The target is a bacterial GIY-YIG domain-containing protein, and the sequence used here may be just one domain of it.

Target sequence: MSYLVYILKCSDNSYYVGITNNVEKRVWEHNQGIVRGYTFKRKPVRLVYFQEFKDVNEAIAFEKQLKGWRRVKKEALINKNIDKLKKLTKGYNSHPSSSSG

The site spans a stretch of strand and the helices flanking it. The starting design is a 77-residue minibinder with two helices.

Starting sequence: MLLNLSDDDMLRLMRRNFERTLRTVDRIVDDYARRVAANGGSTEASLGELSEEVMQFFRNVRALHRRFVERLRREAQ

Predicted structure:
């Protein structure tokens, strides 16, 4: 059994992160209104990313962490900009230049 | 704890599972091509949960990842 973590872009331009064993069927289910929750009021949705995992525990952990990523990190991943993603993952290389003052 | 992935862990998991993801993309694209061929070349009647838009996404992913695998193969020589 394979496990896929995926990202949908919703009609309000927000992103939804989910996990499934059949991504093409899951996207169809979201668009048919079969899936209750976040996407139900934000149809239509479209698939913009997925990643397969051998281990279900790794997939669950990946999904949880990915849900917490900021939009700019999700977009770097979606656009397959690995160099940008690496920069964002290392943190911001430095702090915001200054906070008050 | 099993649930505390660092951002570096995320990149490692992506890399570890990269080949598996490509094989799934290849299977999906090939299954679609077989269904179209079995339907006389028509994409209209046999698609159900698959659409040409979704298939274009998978084809693009496959093309990008094939170039990456070819680069790795050359570097391993």
């Amino acid at each position: 059994m394979s496990y896929l973590v995926y990202i949908l872009k919703c009609s309000d331009n927000s992103y939804y992160v989910g996990i499934t064993n059949n991504v093409e069927k899951r996207v169809w289910e979201h668009n048919q209104g079969i899936v209750r929750g976040y996407t139900f009021k934000r149809k239509p949705v479209r698939l913009v990313y997925f990643q397969e995992f051998k281990d279900v525990n790794e997939a669950i952990a990946f999904e949880k962490q990915l849900k917490g990523w900021r939009r700019v990190k999700k977009e770097a991943l979606i656009n397959k900009n690995i160099d940008k993603l690496k920069k964002l993952t290392k943190g911001y290389n430095s702090h915001p230049s200054s906070s008050s003052g | 704890m099993l649930l505390n992935l660092s951002d570096d862990d995320m990149l490692r998991l992506m890399r570890r599972n990269f080949e598996r993801t490509l094989r799934t993309v290849d299977r999906i694209v090939d299954d679609y091509a077989r269904r179209v061929a079995a339907n006389g070349g028509s994409t209209e009647a046999s698609l159900g949960e698959l659409s040409e838009e979704v298939m274009q996404f998978f084809r693009n992913v496959r093309a990008l990842h094939r170039r990456f695998v070819e680069r790795l193969r050359r570097e391993a020589q």

The binder's first helix lies against a hydrophobic patch around the target's Phe62, Leu66 and Leu77, then follows the target strand at Phe50 to Phe53. Its second helix meets the target's Val23, Leu47, Val48, Phe50 and Lys80. All structures and binding changes here are computational predictions, not experimental observations. Each mutant is a variant of the binder, built on the best design so far and compared with it.

The first mutant is Met14→Gln, at a methionine that rests against the target's Phe62 and Leu77. It is predicted to bind far worse than the start, and it cannot be placed reliably on the target. The likely reason is that a polar amide is costly to bury among hydrophobic side chains, where methionine fits comfortably.

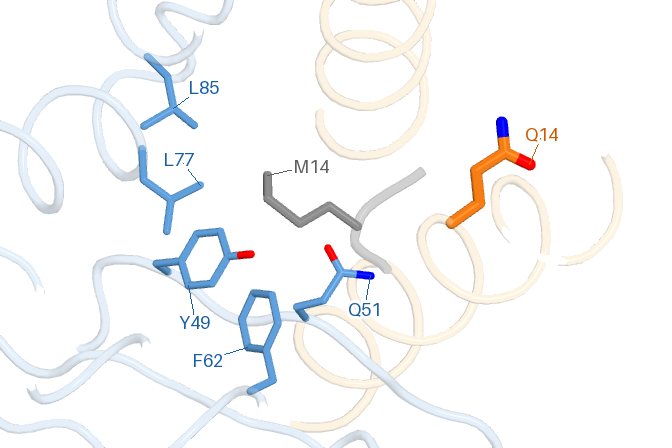
Met14→Gln is overlaid on the earlier pose near the target's Phe62, Leu77 and Leu85, with the old side chain gray, the new one orange and target residues blue. These views use one predicted model apiece and draw its polar contacts as dashes; a bond that most other predictions lack is treated as absent in the text.

Asp7→Glu comes together with Met14→Tyr. Asp7 hydrogen-bonds to the target's Gln65 and Trp69, forms a salt bridge with its Lys73 and touches its Thr89, while Met14 occupies the hydrophobic patch. The predicted effect is strongly negative, again with no trustworthy pose. Glutamate may overshoot the polar partners of Asp7, or tyrosine may be too bulky and rigid for the patch. The pair does not separate these possibilities.

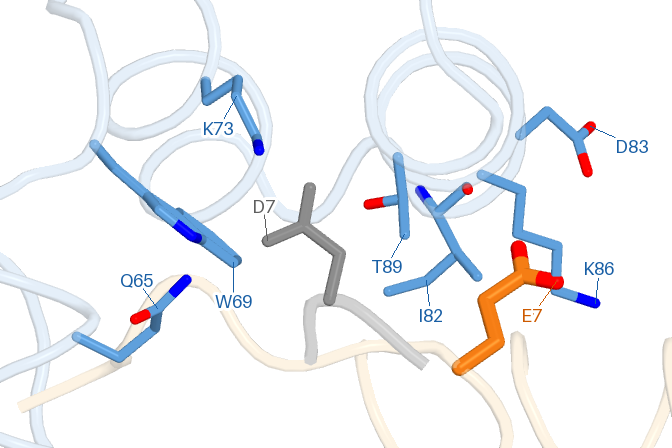
Asp7→Glu is overlaid on the earlier pose beside the target's Gln65, Trp69, Lys73 and Thr89.

Val54→Glu and Phe68→Tyr change two residues of the second helix that have no consistent contact with the target. This mutant is predicted to bind far better and becomes the best design so far. The binder shifts, and Tyr68 lies against the target's Lys80, hydrogen-bonding to it and to the backbone of the target's Phe50. The binder's Tyr32 gains a hydrogen bond to the target's Glu24, although Glu54 brings a like charge near that same residue. The added hydroxyl at position 68 is a plausible source of the gain, but neither mutation is tested alone.

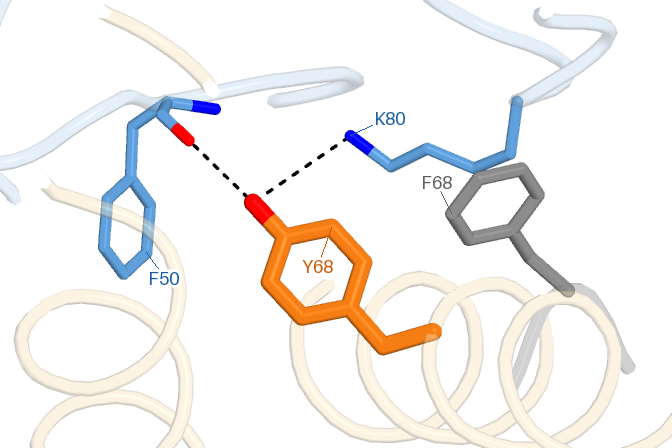
Phe68→Tyr is shown with the target's Phe50 and Lys80.

On this new background, Glu53→Phe is paired with Phe57→Leu. Glu53 hydrogen-bonds to the target's Trp28 and Gln32, and Phe57 sits among the target's Val23, Glu24, Val27 and Leu47. The mutant scores below the best design so far. Phe53 of the binder leans on the target's Arg46, and Leu57 only grazes the target's Leu47 and Val48. Losing the glutamate's hydrogen bonds may contribute, though the share of each mutation is unknown.

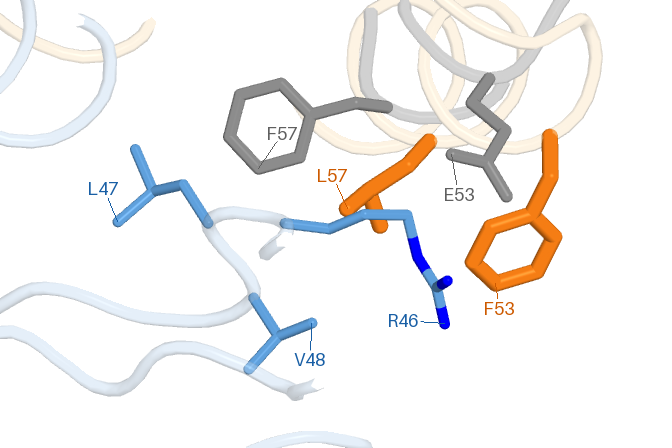
Phe57→Leu and Glu53→Phe are shown with the target's Arg46, Leu47 and Val48.

Phe18→Arg and Tyr32→His replace a phenylalanine that brushes the target's Gln51 and the tyrosine bonded to the target's Glu24. Predicted binding is about the same, and the mutations are not kept. Arg18 stays peripheral and His32 makes no lasting contact, while in a shifted pose the binder's Ile28 and Leu47 reach the target's Glu24 and Trp28, respectively. The Tyr32 hydrogen bond seems replaceable by other contacts.

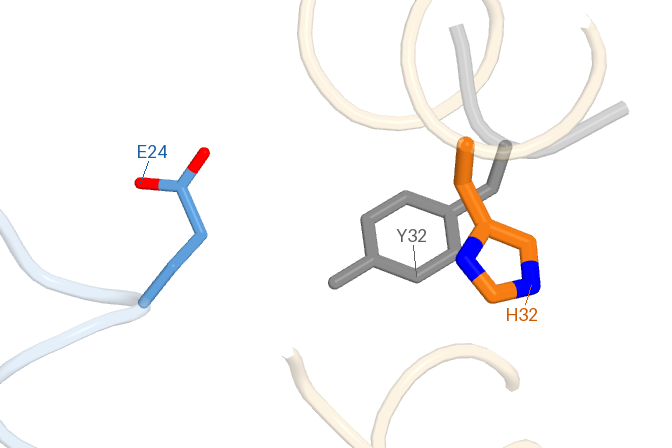
Tyr32→His is shown with the target's Glu24.

Tyr32→Phe removes the hydroxyl from that same tyrosine, and Asn60→Glu changes a residue at the fringe of the target's Arg46 and Leu47. The combination is expected to hurt. Glu60 now lies along the target's Arg46 and hydrogen-bonds to the backbone of its Leu47, but Phe32 disengages and the binder's Leu64 leaves the target's Val48 and Tyr49. One local gain apparently fails to offset the losses elsewhere.

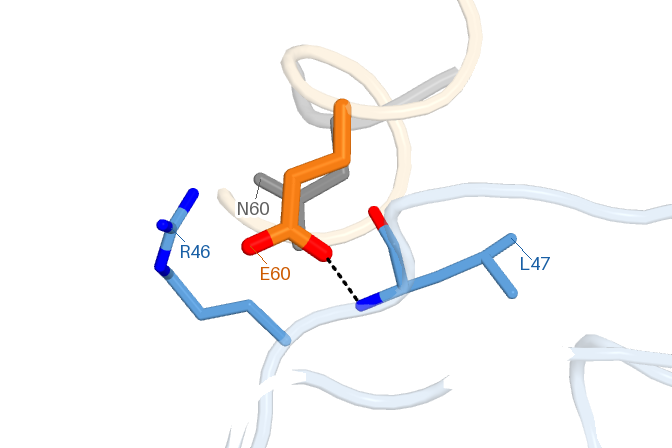
Asn60→Glu is shown with the target's Arg46 and Leu47.

Met10→Leu is combined with Asn60→Gln. Met10 nestles among the target's Phe62, Gln65, Leu66 and Trp69, whereas Asn60 has only its marginal contacts. The predicted effect is neutral, so the best design so far stands. Leu10 keeps the methionine's partners except the target's Leu66, and Gln60 makes the backbone hydrogen bond that Glu60 made. Leucine seems a tolerable hydrophobic substitute, although a loss at one position could be masked by a gain at the other.

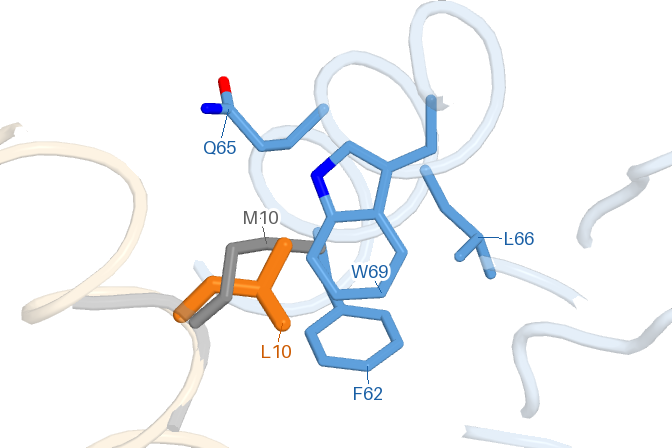
Met10→Leu is shown with the target's Phe62, Gln65, Leu66 and Trp69.

The next mutant carries Leu64→Lys and Tyr68→Phe. Leu64 covers the target strand from Leu47 to Phe50, and Tyr68 bonds to the target's Phe50 backbone and Lys80. The pair is predicted to diminish binding. The binder moves, leaving Lys64 against the target's Lys80 and Phe68 against its Ile82. Both the lost hydrophobic cover on the strand and the missing hydroxyl are plausible causes.

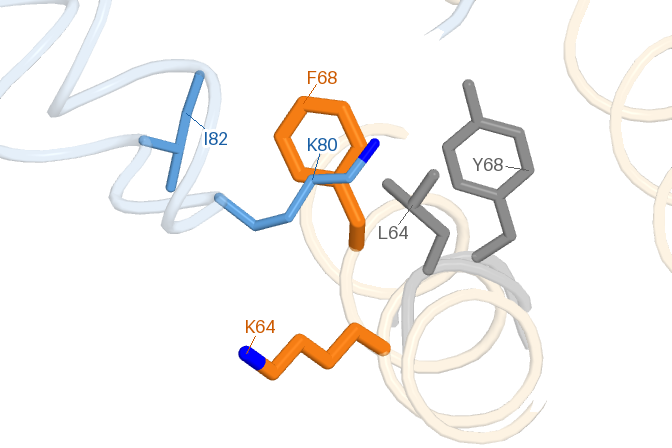
Leu64→Lys and Tyr68→Phe are shown with the target's Lys80 and Ile82.

Leu3→Met and Glu53→Leu alter a loop residue that skims the target's Ala61 and Lys64, and the glutamate bonded to the target's Trp28 and Gln32. This mutant is predicted to bind worse. Neither new side chain holds a contact, the pose shifts, and the binder's Asp7 loses its hydrogen bond to the target's Gln65. As with Glu53→Phe, a nonpolar residue cannot replace the glutamate's bonds, but those also vanish in mutants that score level, so they are probably not the whole explanation.

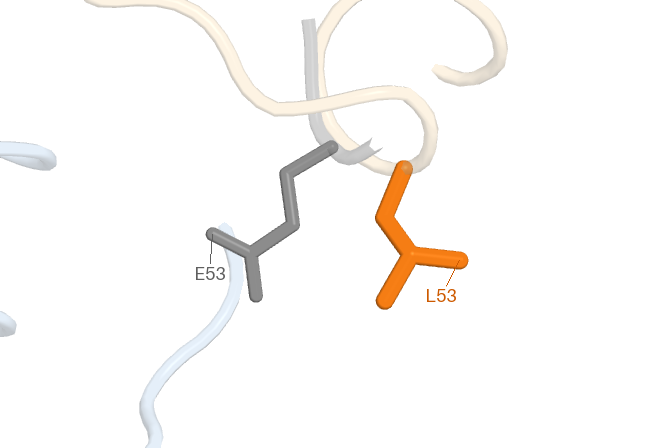
Glu53→Leu is shown with no target residue near enough to draw.

Leu5→Asn is tried with Tyr32→Ile. Leu5 tucks against the target's Ala61, Phe62 and Gln65 and makes a backbone hydrogen bond to that glutamine, while Tyr32 meets the target's Glu24. The mutant scores far below the best design so far and yields no dependable complex. Since other replacements of Tyr32 accompany milder outcomes, suspicion falls on placing a polar asparagine at the hydrophobic patch, though isoleucine may add its own cost.

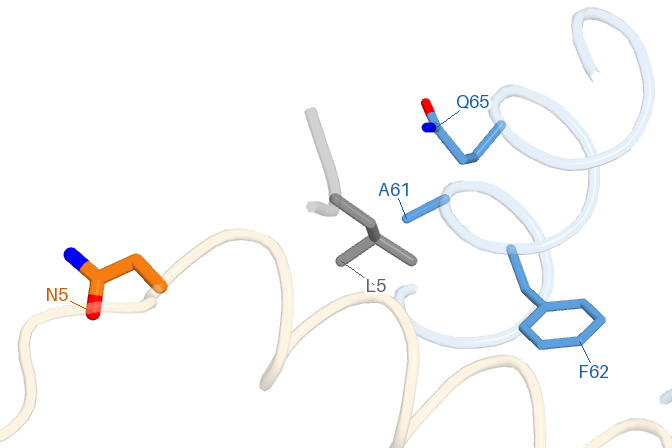
Leu5→Asn is overlaid on the earlier pose beside the target's Ala61, Phe62 and Gln65.

Asn17→Trp and Phe57→Ile change one residue in each helix. Asn17 makes a backbone hydrogen bond to the target's Gln51 and lies close against its Glu52 and Phe53, and Phe57 faces the target's Val23, Glu24, Val27 and Leu47. The mutations are expected to hurt badly, and no reliable pose emerges. Tryptophan may be too large to fit beside the strand, and β-branched isoleucine may suit the helix poorly.

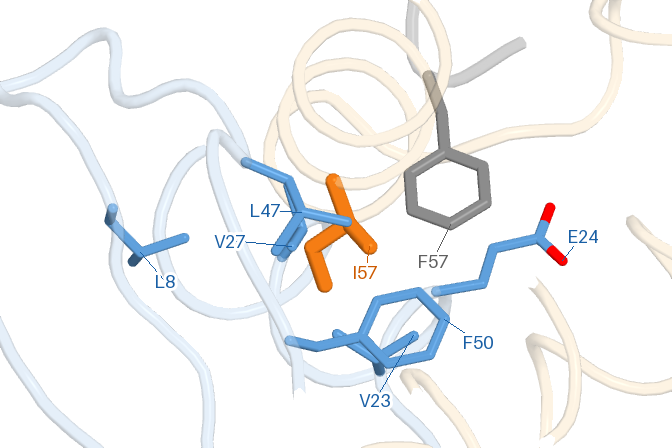
Phe57→Ile is overlaid on the earlier pose near the target's Val23, Glu24, Val27 and Leu47.

Leu3→Val and Asn17→Ser revisit the lightly engaged loop leucine and the asparagine on the target strand. The predicted effect is strongly negative. Val3 stays marginal, while Ser17 keeps the bond to the target's Gln51 and adds one to the backbone of its Glu52. The pose shifts, parting the binder's Thr24 from the target's Phe50 and its Tyr32 from the target's Glu24. These contacts do not explain so large a drop, but both mutants that replace Asn17 fare very poorly.

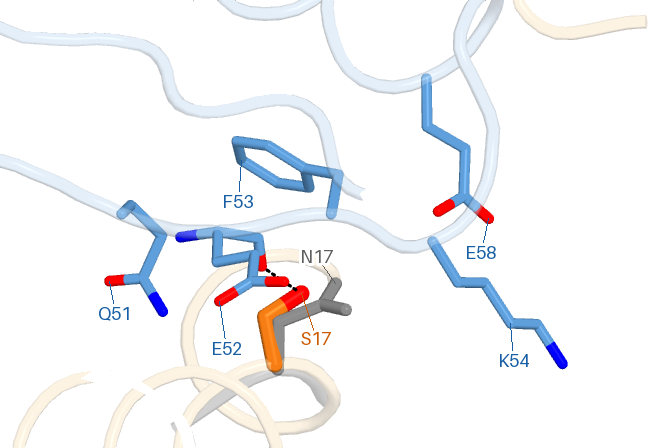
Asn17→Ser is shown with the target's Gln51, Glu52 and Phe53.

Leu64→Ala shortens the leucine covering the target strand, and Arg71→Lys replaces an arginine lying against the target's Lys80 and Ile82. The mutant is predicted to bind worse. In a shifted pose, Ala64 touches only the target's Lys80, and Lys71 has no stable partner. This fits the idea that Leu64 supplies useful hydrophobic contact in this background, although the arginine may matter too.

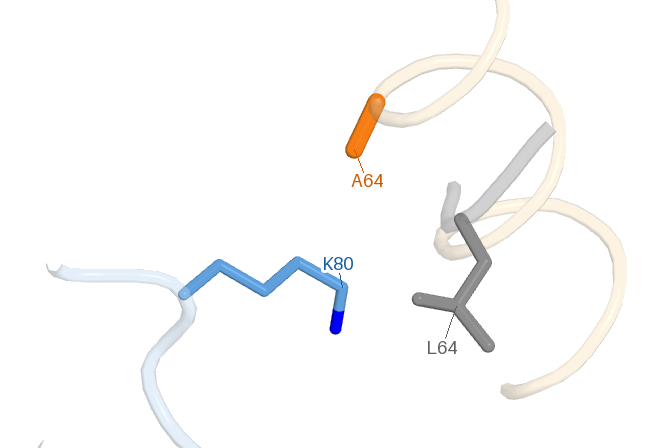
Leu64→Ala is shown with the target's Lys80.

Phe57→Gly, on its own, removes the ring that sits among the target's Val23, Glu24, Val27 and Leu47. It is predicted to boost binding and is carried forward. Gly57 hardly reaches the target's Leu47, but the binder's Ile28 and Leu50 now meet the target's Glu24, and Leu50 also meets its Trp28. The binder gives up the hydrogen bonds from Tyr32 and Glu53 to those two target residues. Glycine usually destabilizes a helix, so the gain may come from room for neighboring residues to settle against the target. Leucine and isoleucine would free less room, and each came with a second mutation.

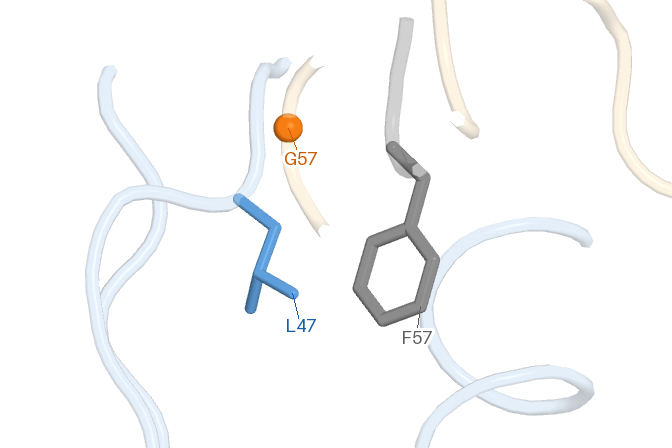
Phe57→Gly is shown with the target's Leu47.

Met1→Gln and Phe18→Ala change a terminal residue with no regular target partner and the ring that brushes the target's Gln51. The mutant scores above the best design so far and takes its place. Gln1 and Ala18 are no more engaged than their predecessors. Elsewhere, the binder's His65 gains a hydrogen bond to the target's Lys80, and its Leu64 trades the target's Tyr49 for Asn79. The effect is probably indirect, as contacts at the mutated positions do not account for it.

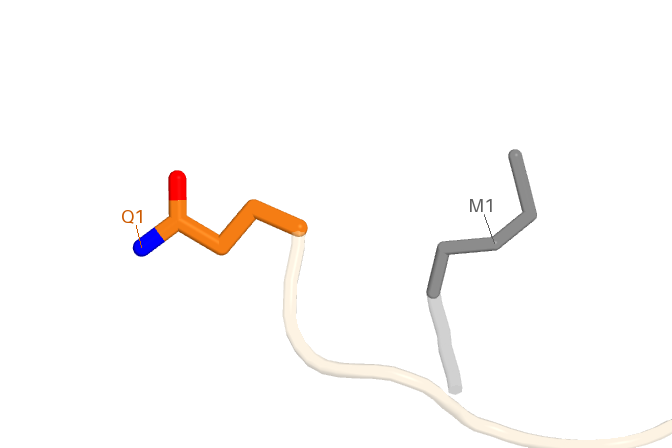
Met1→Gln is shown with no target residue within drawing distance.

Met14→Arg is paired with Glu53→Asn. Met14 still rests on the target's Phe62 and Leu77, while Glu53 now has no persistent contact. The mutant is predicted to bind far worse, and its placement on the target is uncertain. Burying a charge in the hydrophobic patch is the likelier cause, in line with the results for glutamine and tyrosine at position 14.

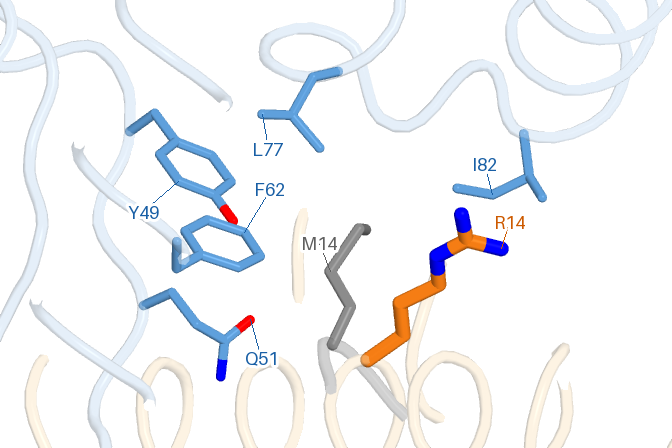
Met14→Arg is overlaid on the earlier pose near the target's Tyr49, Phe62 and Leu77.

Leu64→Lys returns, this time with Arg71→Gln. Leu64 now touches the target's Asn79, and Arg71 forms a salt bridge with the target's Asp83 while sitting near its like-charged Lys86. Predicted binding is essentially unchanged, and the pair is not adopted. Lys64 hydrogen-bonds to the target's Asn79, and Gln71 gives up both the attraction and the repulsion. Lysine may be tolerated here because position 64 no longer covers the strand, although its partner mutation also differs from before.

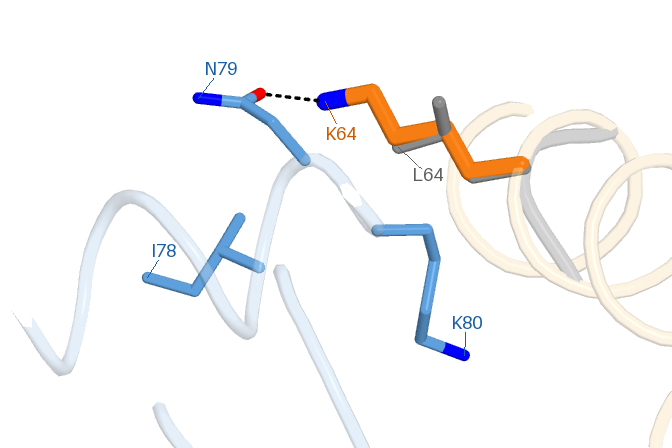
Leu64→Lys is shown with the target's Ile78, Asn79 and Lys80.

The best design overall carries Met1→Gln, Phe18→Ala, Val54→Glu, Phe57→Gly and Phe68→Tyr. It is predicted to bind far better than the start, with a confidently modelled interface.

Final sequence: QLLNLSDDDMLRLMRRNAERTLRTVDRIVDDYARRVAANGGSTEASLGELSEEEMQGFRNVRALHRRYVERLRREAQ

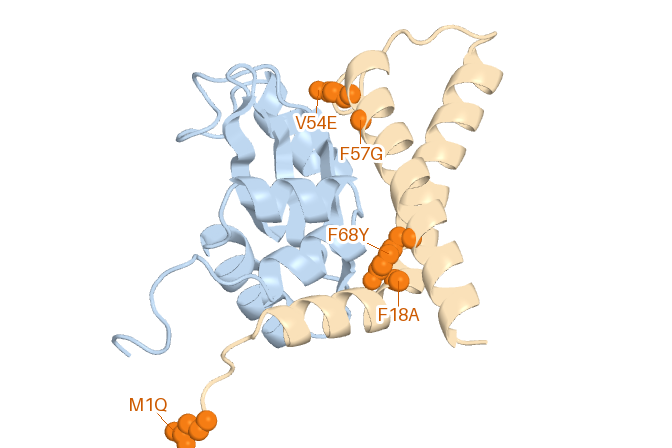
The final complex is shown with the target pale blue, the binder pale orange and the side chains that differ from the start as orange spheres.

Against this target, the predictions favor nonpolar side chains at binder positions 5, 10 and 14, around the target's Phe62. The evidence is clearest for Met14, while position 10 appears to accept methionine or leucine. They also favor keeping two short polar residues, Asp7 facing the target's Gln65, Trp69 and Lys73, and Asn17 against the target strand, though both are tested only in paired mutations.

On the binder's second helix, the predictions favor glycine at position 57, with Phe58 and Val61 supplying hydrophobic contact around the target's Leu47. Glu54 and Tyr68 are favored as a pair: in the final model, the glutamate hydrogen-bonds to the target's Asn31 and the tyrosine rests on its Lys80 and Ile82. Binder position 18 needs no large ring, and the preference at position 64 seems to depend on the pose. The changes to avoid are polar or charged groups in the hydrophobic patch and, less certainly, any change in size at Asp7 or Asn17.